How does an antibody grip a surface where acids, amides and aromatic rings lie side by side, much of it on loops? Burying a ring can pay well, but every polar group buried with it needs a partner to replace the water it loses. That was the problem posed by this site on an ArsR family transcriptional regulator from Pseudomonas.

The target sequence was: MPLDLDEIIKALSHPVRRDILHWLKDPAVEFPDQYHSTEHGVCAGQIDQRCGLSQSTVSAHLATLQRAGLVSSQKIGQWHFFQRNEATIQAFLTQMSEEL

The starting antibody Fv was: VH: EVKLHQSGAELVNPGASVKISCKAPGYDITRSYFEWVKQRPGHGLEWIGEIAAGNGKTNYNEKFKDKATFTADTSSNTAYMQLSSLTSDDSAVYYCAKGRMRYWGQGTTVTVSS VL: DIELTQSPSSMYASLGERVTITCKASQDISDFLNWFQQKPGKSPKTLIYHAKKLKDGVPSRFSGSGSGQDYSLIISSLEFEDMGIYYCLQAYNFPLTFGGGTKLELK

This is the structural model for those sequences.
Amino acid sequence: MPLDLDEIIKALSHPVRRDILHWLKDPAVEFPDQYHSTEHGVCAGQIDQRCGLSQSTVSAHLATLQRAGLVSSQKIGQWHFFQRNEATIQAFLTQMSEEL
Amino acid sequence: EVKLHQSGAELVNPGASVKISCKAPGYDITRSYFEWVKQRPGHGLEWIGEIAAGNGKTNYNEKFKDKATFTADTSSNTAYMQLSSLTSDDSAVYYCAKGRMRYWGQGTTVTVSS
Amino acid sequence: DIELTQSPSSMYASLGERVTITCKASQDISDFLNWFQQKPGKSPKTLIYHAKKLKDGVPSRFSGSGSGQDYSLIISSLEFEDMGIYYCLQAYNFPLTFGGGTKLELK
Repeated sequence: MPLDLDEIIKALSHPVRRDILHWLKDPAVEFPDQYHSTEHGVCAGQIDQRCGLSQSTVSAHLATLQRAGLVSSQKIGQWHFFQRNEATIQAFLTQMSEEL
Repeated sequence: EVKLHQSGAELVNPGASVKISCKAPGYDITRSYFEWVKQRPGHGLEWIGEIAAGNGKTNYNEKFKDKATFTADTSSNTAYMQLSSLTSDDSAVYYCAKGRMRYWGQGTTVTVSS
Repeated sequence: DIELTQSPSSMYASLGERVTITCKASQDISDFLNWFQQKPGKSPKTLIYHAKKLKDGVPSRFSGSGSGQDYSLIISSLEFEDMGIYYCLQAYNFPLTFGGGTKLELK
């Protein structure tokens, strides 16, 4: 399945979105107050709080990452959980190392 | 270990307001949720609501939205709940909790005189 | 609001007895259920979160089971310090709601 390189590069061009991806590498360390199990990822509210930005601004960042395939989301009850898409991230890194 | 310390007991007149503090010394609360819980004698526990200390976002139980107001001061690692327009039904023990109720304060008894 | 019905409302049990306390939700809450213990004169203490996960420092005689709408707290062998009131809480939807409590007394 070919990657959408332009969407991925656009998504990675903002430091907030790179920070979110970095934090999602180790949810237990980076979000220690998350009440729900981190097996489904990190609740959107935890990410909003950590960013210190408005909910609407962070939601737009998460949507950009999701469109690029860099994160996935799951709704359980009223909670939105976000995880890294490791397959997409690894495929992107491999393709970049081959092409650049 | 997280230790939450709440302000002391309050004896107040009907119609007054009270502000309860909940201090988390030694912890950076900017990534914490604080929950507030009411317990009356002979009644169970009631969730009043929560505040995300890092951005001030609140969620209130509709039953308490006109009764309780939450704030947080990250520089002092303290969360607050103000109860307004007190009546005898507001006489209770009030708990703060942190980390989505993983850690609990010792409780603050509020008594509204008749 | 999601209602939680605990059973029994109170009970007596002997040391060493297996104790089961139940919590029934008015809808499926997908394991977003916690159990708390409150000893007389003390604040609540978290025992179990996410239906089955034991909080660090809680004795292994405590366990949680169930799914969907039906959940249980189990004490495999009752000890003296287990006396108190037990509450369930759902964290599936706002407002968060507690069960009515189960008072556990030693015979």

The structures and effects I'll describe were all predicted by computation and judged at the interface, with nothing measured. H: and L: mark the antibody's heavy and light chains, each numbered sequentially, and residues without a prefix belong to the target.

We began with L:A91M in CDR-L3, and against the starting design the predicted advantage in binding went to the variant. The start had no reliable pose. Now the methionine packed against Y35 while its backbone hydrogen-bonded to W79. Its long, flexible side chain probably reached a ring that alanine could not. This became the best design so far.

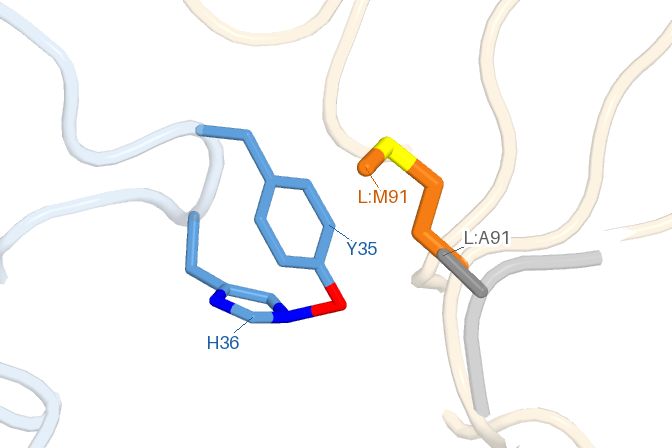
L:A91M beside Y35 and H36, with old side chains in gray, new ones in orange and target residues in blue. The close-ups each come from a single predicted structure, whose polar contacts are dashed; some don't hold up in repeat predictions, and the text doesn't count them.

Next came H:R31K, H:R100G and L:N93Y, and the modelled hold on the target was firmer. The lysine remained near the like-charged R50 but added a backbone hydrogen bond to Q49. Glycine in CDR-H3 gave up arginine's bonds to the Q34 and Y35 backbone and only grazed Y35. The tyrosine traded a bond to the Q78 backbone for packing on G77. No replacement could be credited alone, and all three were carried forward.

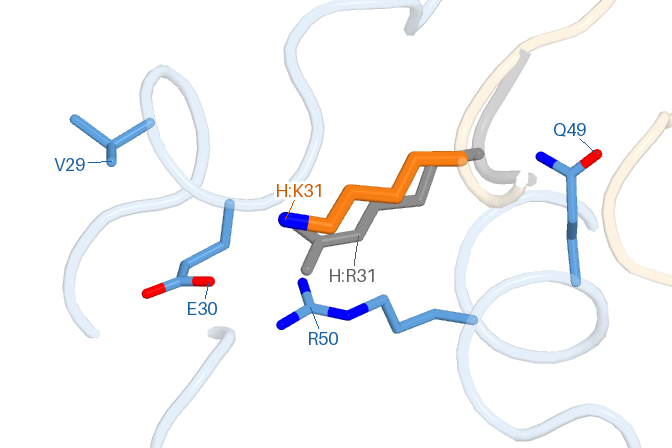
H:R31K with V29, E30, Q49 and R50.

With H:Y33Q and L:Y49D, the binder was expected to bind about as tightly as before. Glutamine still lay against Y35, as tyrosine had, and added hydrogen bonds to Y35 and D33. Framework position L:49 made no lasting contact either way, but L:K53 lost its salt bridge to E39. Gains and losses may have cancelled, and neither replacement was kept.

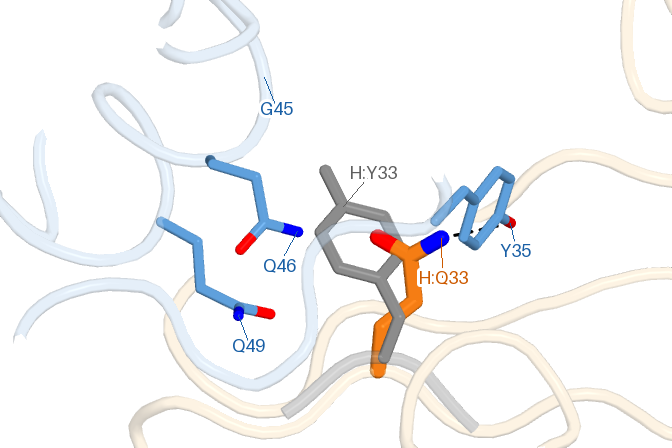
H:Y33Q with Y35, G45, Q46 and Q49.

When H:K98R and H:G100V were set against the best design so far, the predicted advantage stayed with that design. H:K98 had formed a salt bridge with D33, and the variant had no dependable pose. Arginine preserved the charge, so its different shape, or valine's bulk in place of glycine, may have been the difficulty.

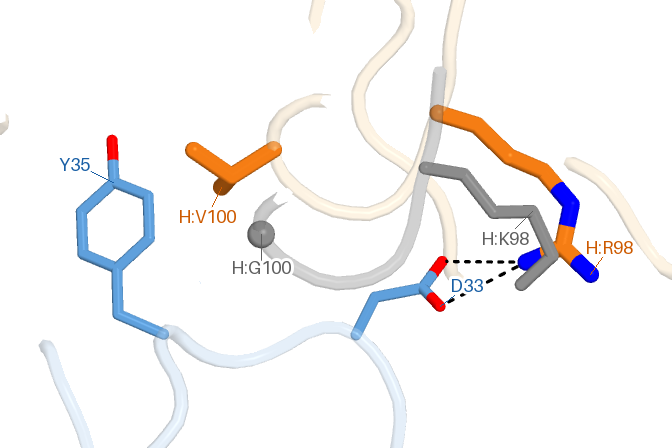
H:G100V and H:K98R with D33 and Y35.

H:Y27F with L:F94L gave a firmer computed hold. Position H:27 had no steady contact before or after. Leucine did what phenylalanine had done, packing on Q78 and W79 with a backbone bond to Q78, while H:S32 regained a backbone bond to Q49. These contacts explained little of the gain, but both replacements stayed.

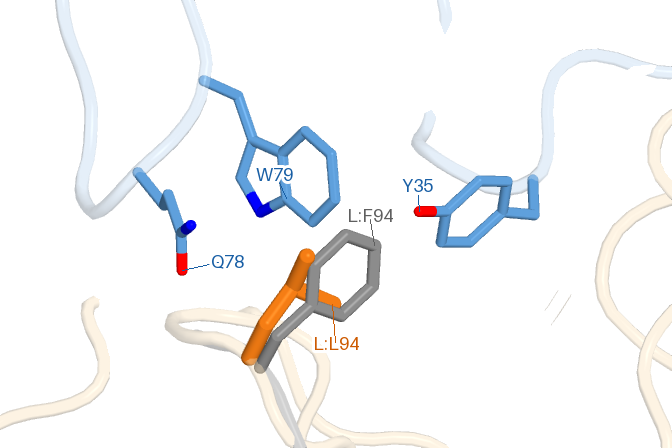
L:F94L with Y35, Q78 and W79.

With L:Y92W alone, the binder was expected to bind far less tightly. The tyrosine had rested on I76 and G77, its backbone hydrogen-bonded to Q78 and W79. With tryptophan, no convincing pose emerged. I'd infer that the larger ring system could not fit while the backbone held that close approach.

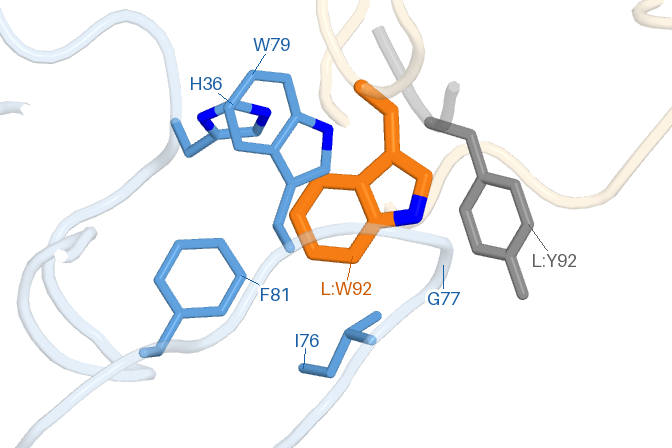
L:Y92W with H36, I76, G77, W79 and F81.

For H:K57R, L:F32V and L:L96I, the comparison of predicted binding strongly favored the best design so far, and the variant's pose was uncertain. H:K57 had only brushed Q55, and L:L96 had no steady contact at this stage. L:F32, however, had nestled against H36, I76, W79 and F81. Losing that ring was a natural suspect, although it was not tested separately.

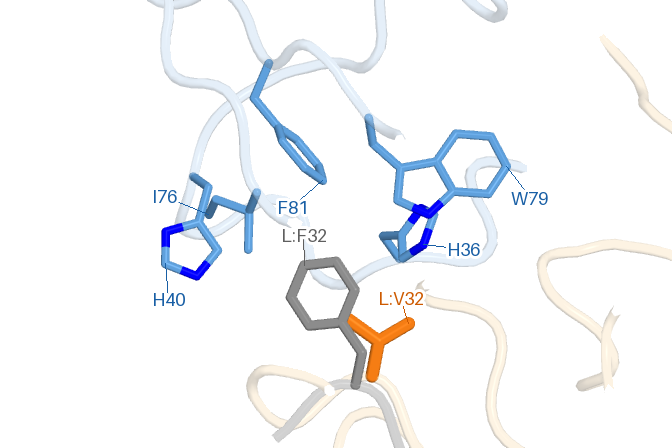
L:F32V, overlaid on the earlier design's pose, with H36, H40, I76, W79 and F81.

Then came H:T30N and H:Y33F in CDR-H1, and the predicted grip was firmer. Asparagine, like threonine, made only glancing contact. In the current model H:Y33 lay on G45, Q46 and Q49, hydrogen-bonded to the G45 backbone. Phenylalanine gave up that bond, packed on D33, Q46 and Q49, and bonded to D33 through its backbone. Nearby, H:I29 gained a bond to Q49, and H:K31 reached V29 and E30. The loop seemed to have resettled, and both replacements were adopted.

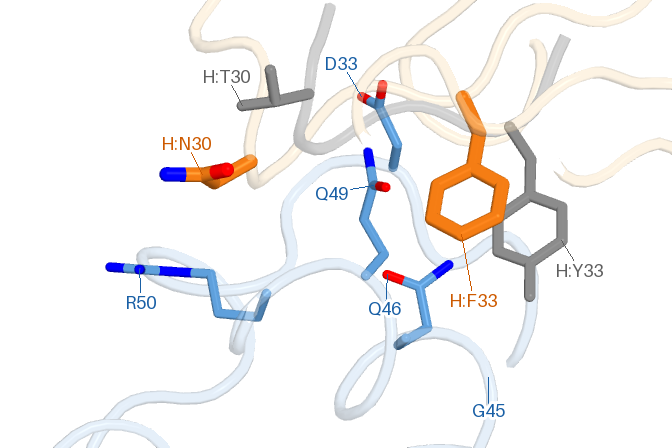
H:Y33F and H:T30N with D33, G45, Q46, Q49 and R50.

With H:F33W, H:G100R and L:Y93N, much weaker binding was expected. Tryptophan kept phenylalanine's contacts and added packing on G45 and a hydrogen bond to Q49. Arginine bonded to the Q34 and H36 backbone, where glycine had hardly touched. Asparagine bonded to the Q78 backbone but lost tyrosine's packing on G77. The contacts did not account for so large a drop, a reminder that added hydrogen bonds need not repay the cost of burying polar groups.

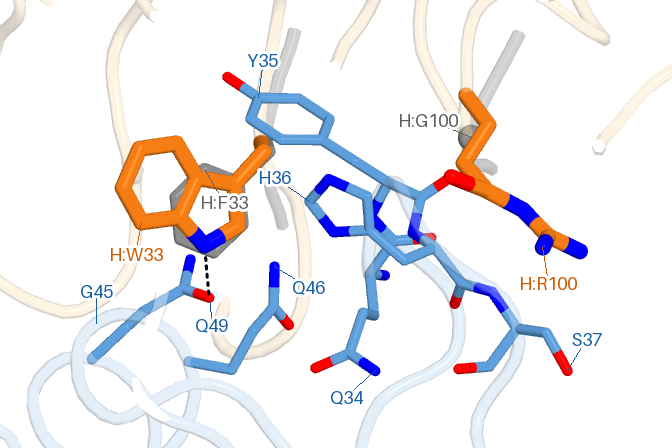
H:F33W and H:G100R with Q34, Y35, H36, G45, Q46 and Q49.

H:N30L, L:F32W and L:Y92S left a wide predicted advantage with the best design so far. Position H:30 remained marginal. Tryptophan kept H36 and I76 and reached H40, but lost W79 and F81. Serine preserved the backbone bonds at L:92 without tyrosine's packing on I76 and G77. The light chain's cover of this hydrophobic patch had thinned, plausibly at a cost, and some heavy-chain contacts went too.

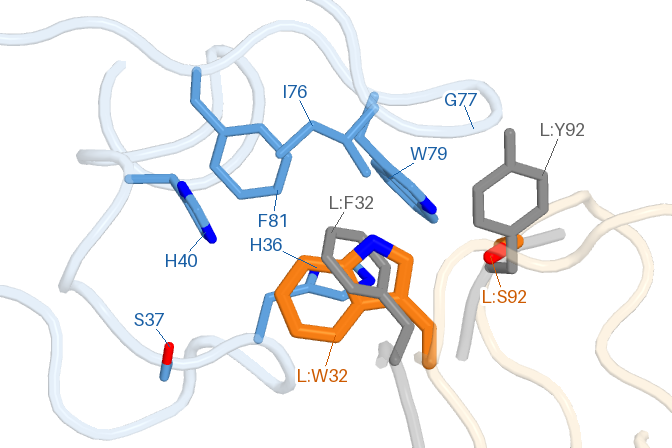
L:F32W and L:Y92S with H36, H40, I76, G77, W79 and F81.

With H:N55P and L:L96F, the modelled hold was far looser, and no trustworthy pose remained. H:N55 had merely skimmed D48 and Q49, whereas L:L96 by now packed on Y35. Proline could have distorted CDR-H2, or phenylalanine could have fitted poorly beside Y35.

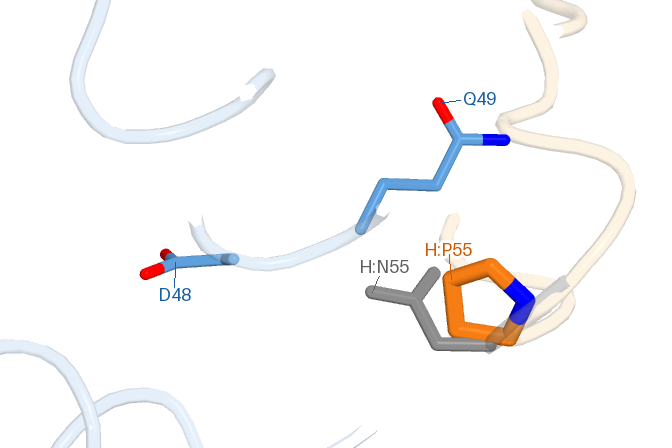
H:N55P with D48 and Q49.

Carrying L:S30R, L:Y92K and L:L94E, the binder was expected to bind much less tightly. Arginine leaned on I76, which serine had scarcely touched. Lysine still packed on I76 and G77 but lost the backbone-to-backbone bond with Q78. Glutamate kept leucine's contacts, placing an acid against W79, and L:F32 slipped off that ring. Charges on a largely nonpolar patch were probably expensive to desolvate.

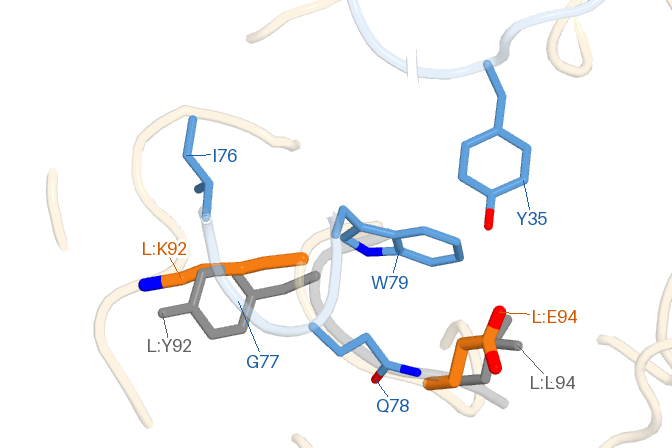
L:Y92K and L:L94E with I76, G77, Q78 and W79.

Against H:S32L, H:K98E and H:G100I, the best design so far was well ahead in predicted binding. The variant found no reliable pose. H:S32 had bonded to Q49 through its backbone, and H:G100 had sat lightly against the loop from P32 to Y35, so added bulk may have crowded either spot. Glutamate also replaced the salt-bridge partner of D33 with a like charge, inviting repulsion.

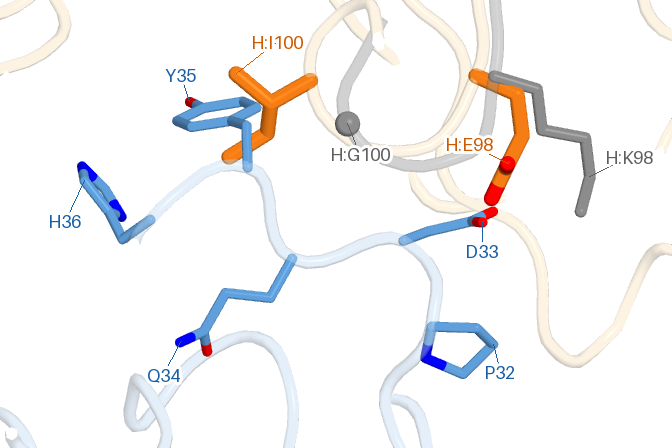
H:G100I and H:K98E, overlaid on the earlier design's pose, with P32, D33, Q34, Y35 and H36.

H:G100V with L:L96Y loosened the computed hold greatly. Valine packed on Y35, which glycine had only grazed. The new tyrosine, though, lost leucine's contact with Y35 and just brushed W79, while H:E35 also lost its packing on Y35. The surroundings of that ring had apparently been rearranged for the worse.

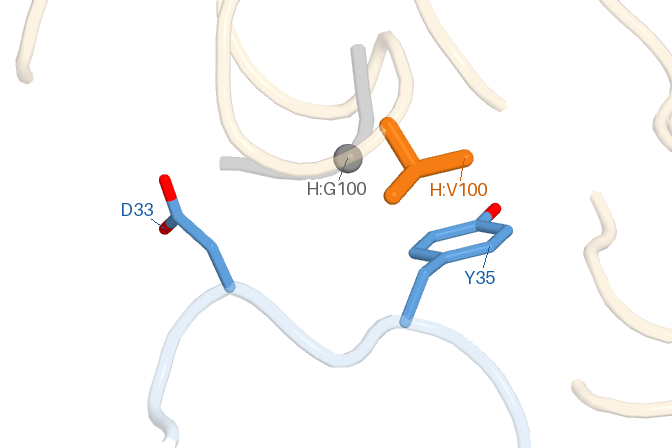
H:G100V with D33 and Y35, the earlier binder overlaid on the new pose.

With L:L96V alone, the binder was expected to bind far more weakly. The shorter side chain no longer reached Y35. L:N34 and L:L89 picked up contact with that ring, and H:E35 lost it. Since bigger rings and isoleucine at L:96 had also appeared only in losing variants, leucine's particular shape probably mattered more than hydrophobicity alone.

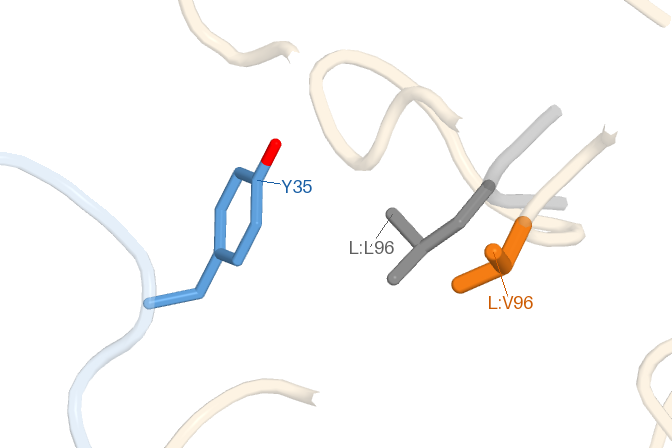
L:L96V with Y35.

For H:E50K and H:G100K, the predicted advantage lay heavily with the best design so far. H:E50 had hydrogen-bonded to Y35, presumably accepting from its hydroxyl. Lysine could not play that role and only brushed W79. The lysine at H:100 packed on Y35, but that extra contact evidently did not rescue the pair.

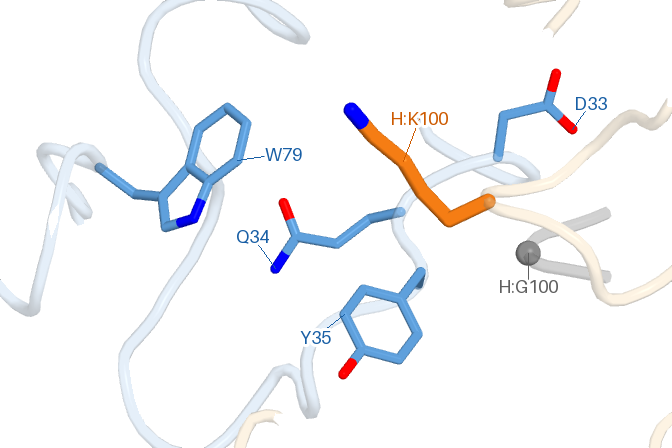
H:G100K with D33, Q34, Y35 and W79.

The best design overall therefore carried H:Y27F, H:T30N, H:R31K, H:Y33F, H:R100G, L:A91M, L:N93Y and L:F94L. It had a confidently modelled interface and was predicted to bind far better than the start.

Its sequence was: VH: EVKLHQSGAELVNPGASVKISCKAPGFDINKSFFEWVKQRPGHGLEWIGEIAAGNGKTNYNEKFKDKATFTADTSSNTAYMQLSSLTSDDSAVYYCAKGGMRYWGQGTTVTVSS VL: DIELTQSPSSMYASLGERVTITCKASQDISDFLNWFQQKPGKSPKTLIYHAKKLKDGVPSRFSGSGSGQDYSLIISSLEFEDMGIYYCLQMYYLPLTFGGGTKLELK

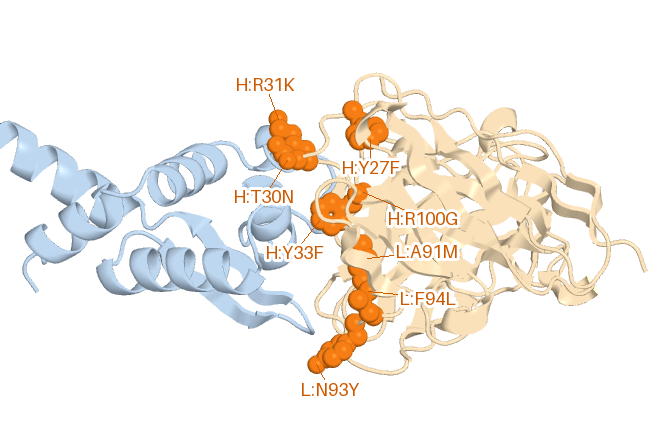
The whole final complex, with the target in pale blue, the binder in pale orange and side chains that differ from the start as orange spheres.

So what did this target want? The predictions favored surrounding Y35 with flexible nonpolar side chains, L:M91 and L:L96, and a hydrogen-bond acceptor, H:E50. Around I76, W79 and F81, they favored the rings of L:F32 and L:Y92, with L:Y93 and L:L94 alongside and the CDR-L3 backbone bonded to Q78 and W79. On the polar side, they favored H:F33 against Q46 and Q49, CDR-H1 backbone bonds to Q49, and positive charges facing acids: H:K98 with D33, H:K31 with E30 and L:K53 with E39.

The clearest things to avoid, each tested alone, were tryptophan at L:92 and valine at L:96. From combined replacements, and so with less certainty, the predictions also argued against resizing L:F32, putting charges on the hydrophobic patch, reversing the charge at H:50 or H:98, and anything larger than glycine at H:100.